Mutational analysis of a nanobody designed against a DUF4488 domain-containing protein from Cytophagales

Target sequence: MKKTLFIICISLLSTAISYGQGQNDFSGSWMYSVTDTPYGNFYGTIILNKSGETYNGKVVNKAGKQYTLDVLRVKGNRLVFSSNVEETNSIFNCSFKGDSVLATIEVKGDKFLYKLKGKKVSGK

Starting nanobody sequence: QVQLVESGGGLVQAGGSLRLSCAASRSTGRIVIMGWYRQAPGKQRELVADILGPDQTRYADSVKGRFTIARDNAKNTAYLQMNSLKPEDTAVYYCNAVRLGDRVERLWGQGTQVTVSS

Co-folded model of the target and the binder:
């Protein structure tokens, strides 16, 4: 019950929708899972806010800890960002399609390629 | 320390071609993204092209269809084939890379001059 309240606050952070080049707008909250890892499963939320032709935002893990993200590249339906989520230097290579996102995650010093699946949180 | 070594610049007539190369010397870390930015006199540095993987390329609108970026991961080397060159392409071209190390960092080459005469 208390964890549901934290997710609801995401709808209060709705972004001003800005129409730029192309029809891709990744703004919003994306609930994700990272499974089939040597270290268990990881869950959280990626929050993106459009800022001109790029984004800012954060990653919030299951415990509610917040990590900044730094966008490295935007093109078409793809977004690449770095974050120190779960105290690891990570590169997220995201592909957005409708209300879904798929990503690979590269972690410094780890040859395992992590796979992320996410869904946009509906509503505001 | 990783350094970027650029080559292939020079003087060429409009309509000509050049091929730039950029190698990450003694790569001890993961080079995630490689590419080129350019800066003409009196202008801001702008992206020309970058590559993360074969199907993950990006080009400035002004070079689409004329420039092609490719990457050889075994050599940590990127190549920029520049065809149908125009005087407006005259600039210093800087190799750029994103490295996943103790921190994520963006590295720059020293730059190579490309001059396109009319």
């Amino acid at each position: 019950m208390k964890k549901t309240l934290f997710i609801i606050c995401i709808s209060l952070l709705s972004t001003a929708i800005s129409y730029g080049q192309g029809q891709n707008d990744f703004s919003g909250s994306w609930m994700y899972s990272v499974t089939d890892t040597p270290y268990g499963n990881f869950y959280g939320t990626i929050i993106l806010n459009k800022s001109g032709e790029t984004y800012n935002g954060k990653v919030v893990n299951k415990a509610g800890k917040q990590y900044t993200l730094d966008v490295l590249r935007v093109k078409g339906n793809r977004l690449v960002f770095s974050s120190n989520v779960e105290e690891t230097n990570s590169i997220f290579n995201c592909s957005f399609k409708g209300d879904s996102v798929l990503a690979t995650i590269e972690v410094k010093g780890d040859k395992f390629l992590y796979k992320l699946k996410g869904k946009k949180v509906s509503g505001k | 320390q990783v350094q970027l070594v650029e080559s292939g610049g020079g003087l060429v007539q409009a309509g000509g071609s050049l091929r730039l190369s950029c190698a990450a010397s003694r790569s001890t870390g993961r080079i995630v993204i490689m590419g080129w930015y350019r800066q003409a006199p009196g202008k801001q540095r702008e992206l020309v092209a970058d590559i993360l993987g074969p199907d993950q390329t990006r080009y400035a609108d002004s070079v689409k269809g004329r420039f092609t970026i490719a990457r050889d991961n075994a050599k940590n080397t990127a190549y920029l084939q520049m065809n149908s060159l125009k005087p407006e392409d005259t600039a210093v071209y800087y190799c750029n890379a994103v490295r996943l190390g103790d921190r994520v960092e963006r590295l720059w080459g020293q730059g190579t001059q490309v001059t396109v005469s009319s």

The site comprised target strand residues L72, R73, K75, R78, V80, S82, S90, I91, N93, E106 and V107, with loop residues N89 and K108. Nanobody CDR2 faced the basic patch of R73, K75 and R78, while CDR3 reached from L72 across I91 to K108. Numbering is sequential along each chain, rather than by an antibody scheme. All structures and changes in binding were computed, and none was measured. Each step mutated the best design so far, termed the parent; mutated residues are always the binder's.

1. D50N replaced a CDR2 aspartate that formed a salt bridge with target R73. When it was introduced into the parent, predicted binding declined sharply, and the complex could not be modelled reliably. Asparagine preserves the shape but removes the charge, suggesting that this ion pair anchored the interface.

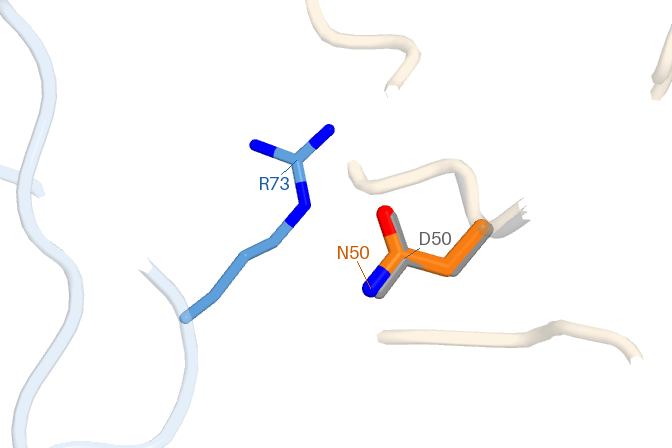
D50N near target R73, with the variant laid onto the parent's pose; in the close-ups, old side chains are gray, new ones orange and target residues blue. Only one of the repeated predictions is pictured each time, with dashes for its possible hydrogen bonds; the text counts only contacts that most of the models share.

2. R30K/D102R altered CDR1 and CDR3 residues that formed salt bridges with target E106 and K108, respectively. Checked in silico, the pair looked like a downgrade. K30 kept its bridge, whereas R102 kept only a backbone hydrogen bond to target N89. A positive charge near K108 may have been unfavorable, although neither mutation was tested alone.

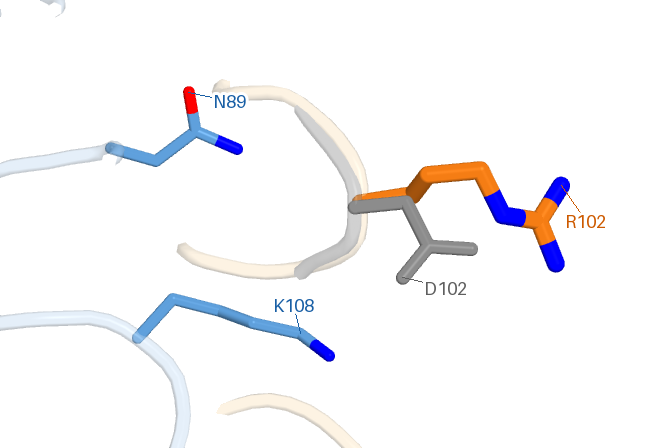
D102R with target N89 and K108.

3. L52V shortened a CDR2 side chain that rested against target V80 and N93. After this mutation, the binder was predicted to hold the target more tightly, and the variant became the parent. V52 lay against R73 instead, and binder L100 gained contact with target S90 and V107. The smaller residue may have let the loops settle more closely.

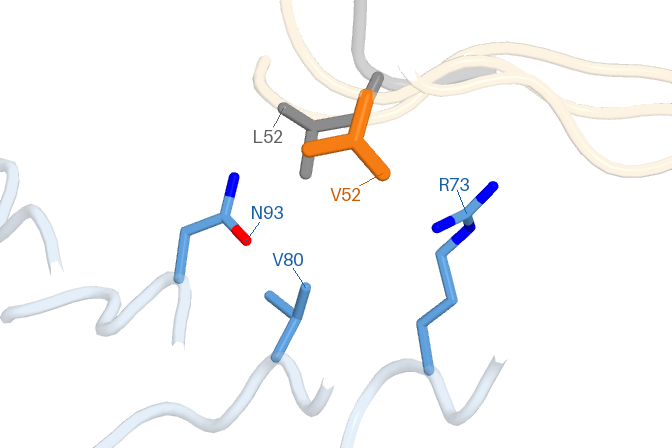
L52V with target R73, V80 and N93.

4. R58H/R106Y replaced two arginines. In CDR2, R58 lay against target R73 and K75, despite their like charge, and hydrogen-bonded to the V74 backbone; in CDR3, R106 bonded to the target L72 backbone. The pair greatly hurt predicted binding. H58 turned to target R78, and Y106 kept the L72 bond while adding one to R73. However, binder V52 and Q56 lost contacts with R73, and V98 with L72, suggesting that the rings displaced their neighbors.

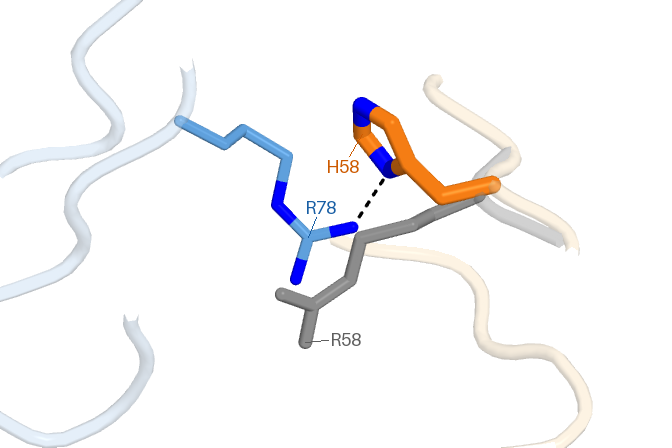
R58H with target R78, the old binder laid onto the new pose.

5. V98Y enlarged a CDR3 residue that touched target L72. With tyrosine introduced, computed binding declined steeply. Y98 still reached L72, but binder R106 lost its hydrogen bond there and L100 left target S90. The ring was probably too bulky for this space.

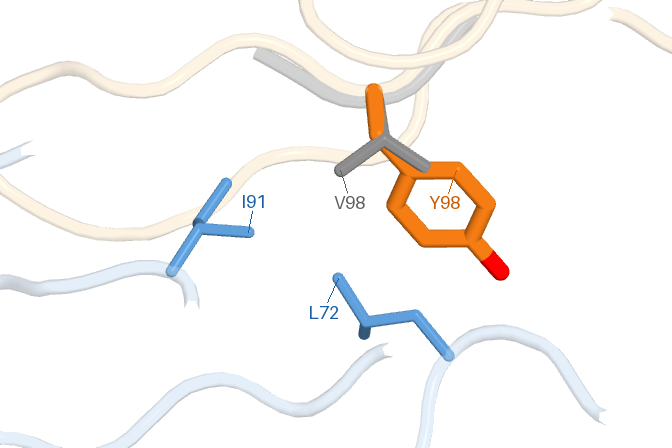
V98Y with target L72 and I91.

6. P54D/Q56E/R103K changed both CDR2 and CDR3. P54 had no stable contact and R103 only grazed target N89, whereas Q56 lay against target R78 and hydrogen-bonded to N93 and, through its backbone, R73. In silico, the combination looked like an upgrade, and it became the parent. E56 retained those contacts and added salt bridges to R73 and R78, while D54 and K103 remained peripheral. Charge complementarity at 56 was the likeliest explanation, though it was not isolated.

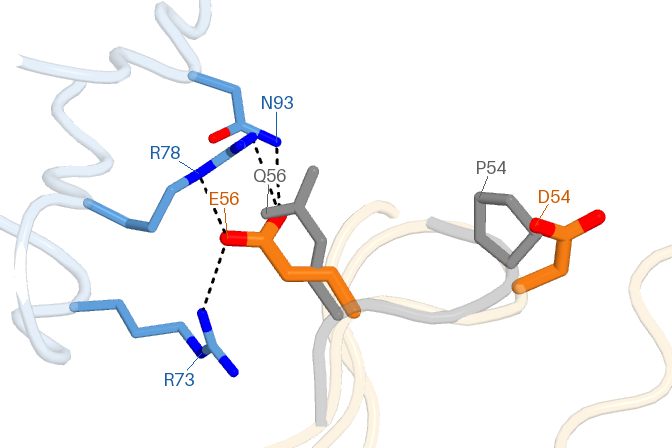
Q56E and P54D with target R73, R78 and N93.

7. V32L/D50E/T57V altered the CDR1 contact with target I91, the salt bridge to R73, and a CDR2 residue whose backbone bonded to K75. Afterwards, the binder was predicted to hold far more loosely, with no dependable binding geometry. Glutamate preserved the charge at 50, so its extra length may have been at fault, but either accompanying mutation could also have been responsible.

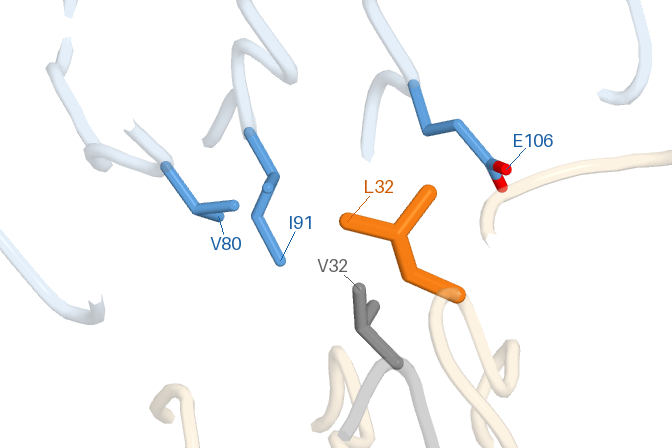
V32L with target V80, I91 and E106.

8. T57Q/R58W/D102L replaced the residue bonded to target K75, the arginine beside R73, and the salt-bridge partner of K108. Together they neither helped nor hurt predicted binding, and the parent was kept. Q57 lost the K75 bond, W58 rested on K75, and L102 lay against K108 while still bonding to N89. Relief of repulsion at 58 may have offset the losses; the K108 bridge was dispensable in this combination.

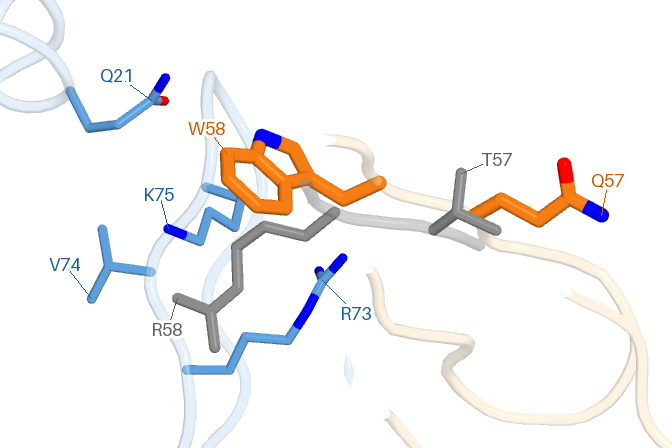
R58W and T57Q with target Q21, R73, V74 and K75.

9. T57P placed proline where the binder backbone hydrogen-bonded to target K75. On its introduction, predicted binding fell sharply. That bond vanished and binder E56 lost its salt bridges to R73 and R78, although D55 engaged R78 and N93. Proline lacks an amide hydrogen and restricts the backbone, which probably rearranged CDR2 unfavorably in this parent.

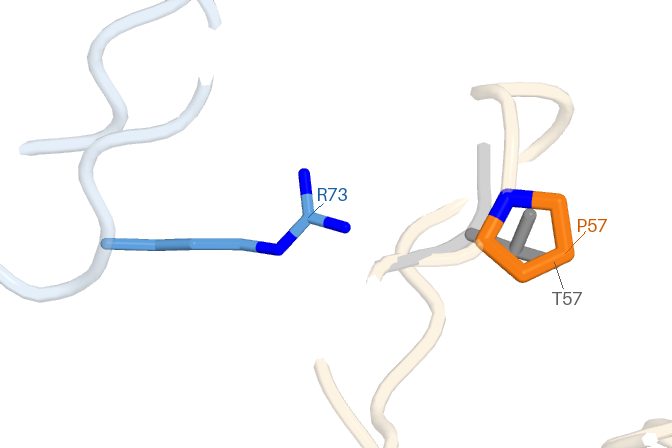
T57P with target R73.

10. R106K exchanged the arginine bonded to the target L72 backbone for another basic residue. Checked computationally, it looked like a downgrade. K106 only brushed L72, and binder V98 also lost contact there. The reach and hydrogen-bonding geometry of the guanidinium group appeared to matter beyond its charge.

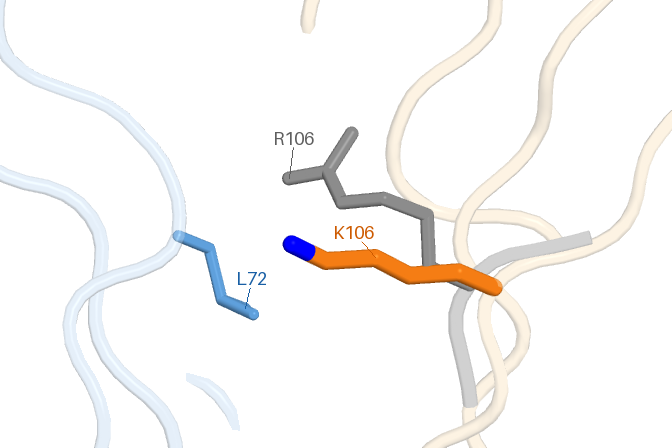
R106K with target L72.

11. R58Y/G101Y replaced the arginine contacting target R73, V74 and K75, and a CDR3 glycine whose backbone bonded to N89. After these mutations, the modelled hold on the target was looser. Y101 kept its bond and Y58 rested on K75, but binder I33, D50 and E56 lost some contact with R73. Since tryptophan at 58 had been tolerated in step 8, bulk there was an incomplete explanation; losing glycine's flexibility may have contributed.

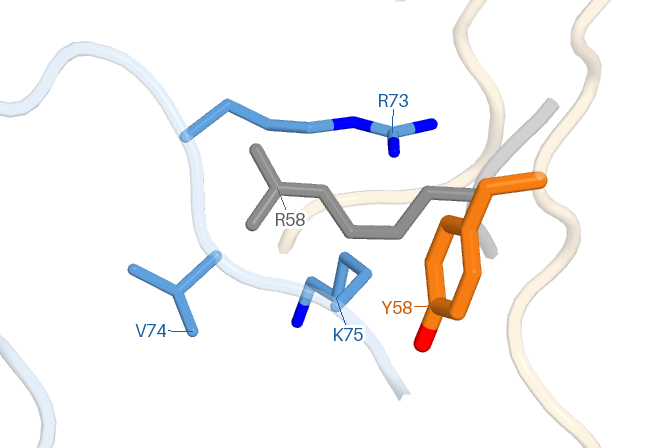
R58Y with target R73, V74 and K75.

12. E56R/D102T removed the acids paired with target R73 and R78, and with K108. The pair severely hurt predicted binding. R56 kept its hydrogen bonds but placed a positive charge beside R78, while T102 retained only the N89 bond. Because step 8 had tolerated losing D102, charge reversal at 56 was the more probable cause.

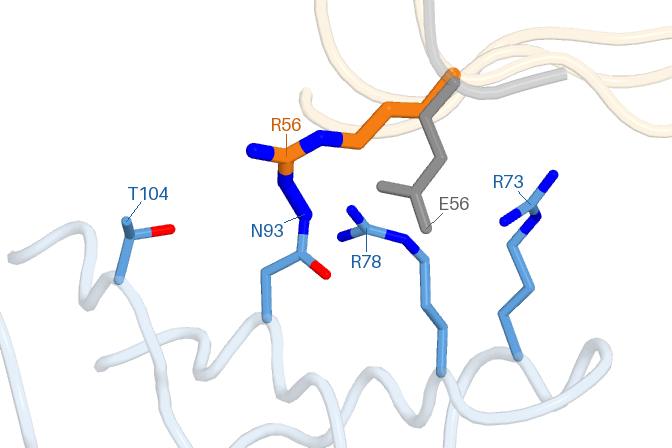
E56R with target R73, R78, N93 and T104.

13. V52L/E56Q/K103R restored three starting residues, at positions then touching target R73, bridging R73 and R78, and grazing N89, respectively. When they were reintroduced, computed binding declined. L52 touched R73 and V80, and Q56 hydrogen-bonded to R73 without salt bridges. Binder D54 now paired with R78, apparently without making up the loss, consistent with steps 3 and 6.

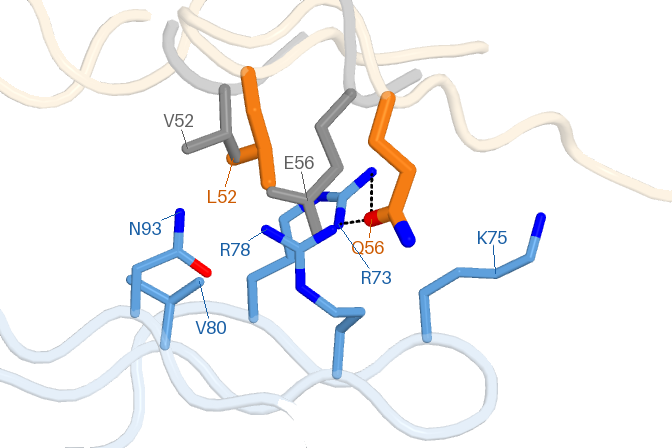
E56Q and V52L with target R73, K75, R78, V80 and N93.

14. I33P changed a CDR1 residue lying against target R73. In silico it looked like an even trade, and it was not retained. P33 touched R73 and V80, and binder R30 gained bonds to target E106 and K111. The ring seemingly supplied an adequate nonpolar surface, but the extra contacts brought no predicted gain.

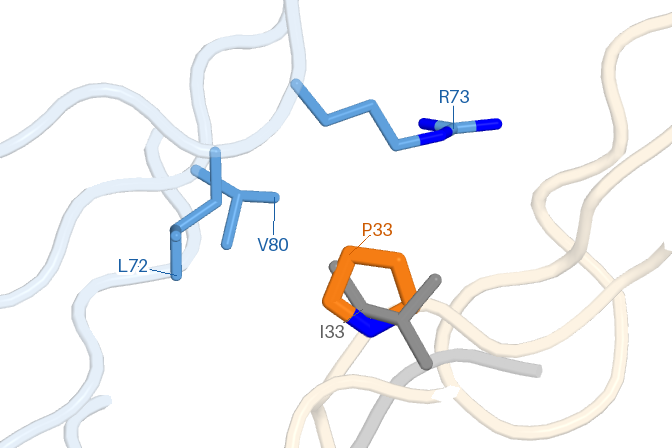
I33P with target L72, R73 and V80.

15. V32S/I33Q/V104D made three hydrophobic residues polar: V32 touched target I91, I33 touched R73, and V104 in CDR3 sat among L72, S82 and I91. The resulting binder was expected to hold far more loosely and could not be placed reliably. Burying a carboxylate against L72 and I91 would be costly, although the individual effects were unresolved.

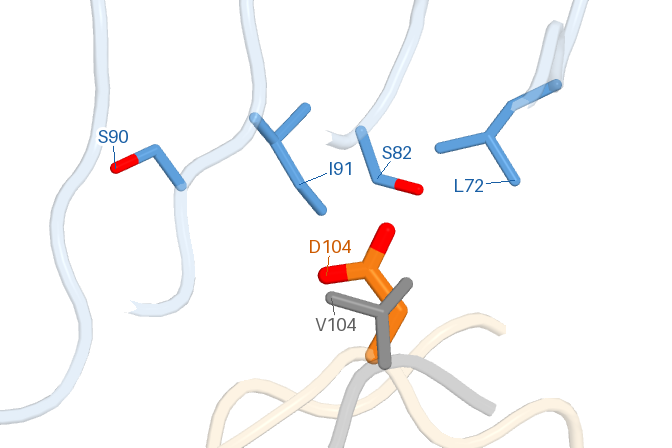
V104D with target L72, S82, S90 and I91, the variant laid onto the parent's pose.

16. R99L replaced a CDR3 residue without persistent target contact. It neither helped nor hurt predicted binding, and the parent stood. L99 also stayed clear of the target, which probably explained the indifference.

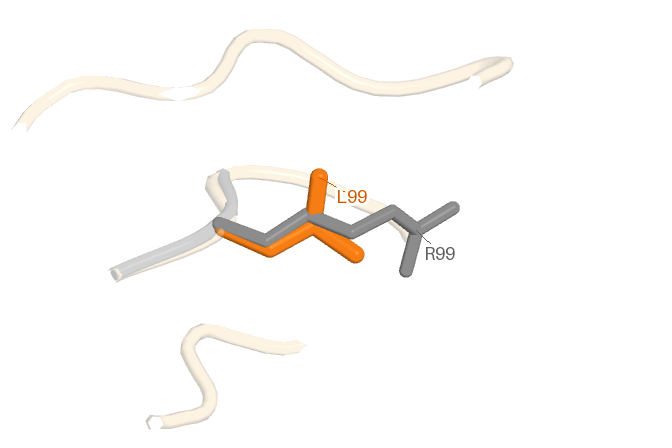
R99L, with no target residue close enough to be drawn.

17. I33M/L100K altered the CDR1 contact with target R73 and the CDR3 leucine nestled among N89, I91, E106, V107 and K108. With both introduced, predicted binding dropped greatly, and no trustworthy complex emerged. As position 33 had accepted proline, suspicion fell mainly on K100, which would bring a charge against I91 and close to K108.

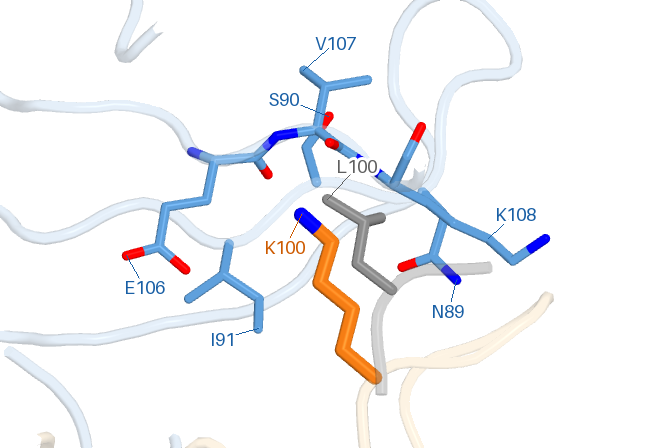
L100K with target N89, S90, I91, E106, V107 and K108.

18. T57P/R58A replaced the residue bonded to target K75 and the arginine lying against R73 and K75. Checked in silico, the pair looked like an upgrade, and it became the parent. P57 made no lasting contact and A58 only skimmed the target. Binder D55 paired with R78, V52 moved from R73 to V80, and V32 reached E106. Since T57P alone had been strongly unfavorable, R58A made the difference in the proline background, perhaps by removing bulk and repulsion from the rearranged loop. R58A was not tested alone.

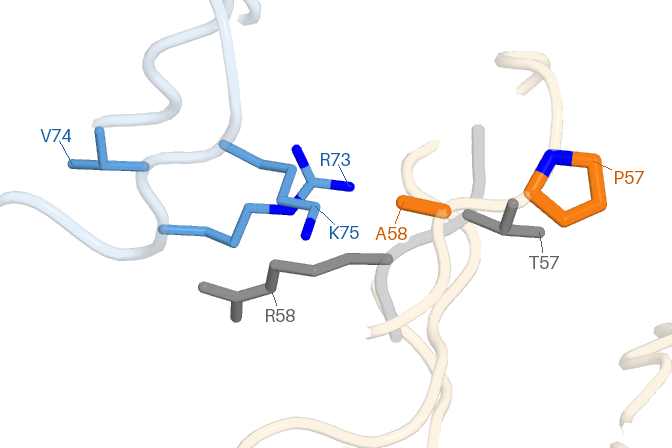
R58A and T57P with target R73, V74 and K75.

The best design overall carried L52V/P54D/Q56E/T57P/R58A/R103K. Its interface was modelled with confidence, and its predicted binding far exceeded that of the starting nanobody.

Final sequence: QVQLVESGGGLVQAGGSLRLSCAASRSTGRIVIMGWYRQAPGKQRELVADIVGDDEPAYADSVKGRFTIARDNAKNTAYLQMNSLKPEDTAVYYCNAVRLGDKVERLWGQGTQVTVSS

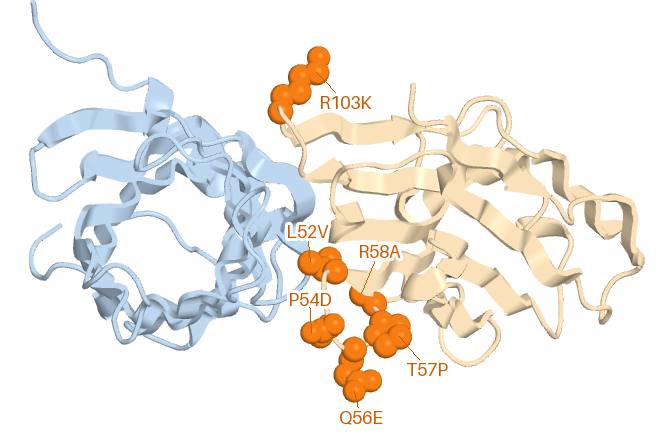
The final complex, with the target pale blue, the binder pale orange, and side chains differing from the start shown as orange spheres.

Overall, the predictions favored an acidic, compact CDR2 against the target's basic patch. This meant aspartate at binder position 50 for R73, valine at 52, and an acid facing R78, supplied first by E56 and finally by D55. Proline at 57 was favored only together with alanine at 58, with the backbone of binder Y59 bonding to target K75 in the final model.

Across target L72 and I91, the favored designs kept aliphatic side chains at binder V32, V98, L100 and V104, with R106 bonding to the L72 backbone. At the edge, binder R30 paired with target E106, and the backbones of G101 and D102 held N89; the D102 bridge to K108 appeared more negotiable. The predictions argued against neutralizing D50, enlarging V98 to tyrosine or replacing R106 with lysine. On the weaker evidence of combined mutations, they also disfavored positive charge at 56 or 102 and charged residues at 100 or 104.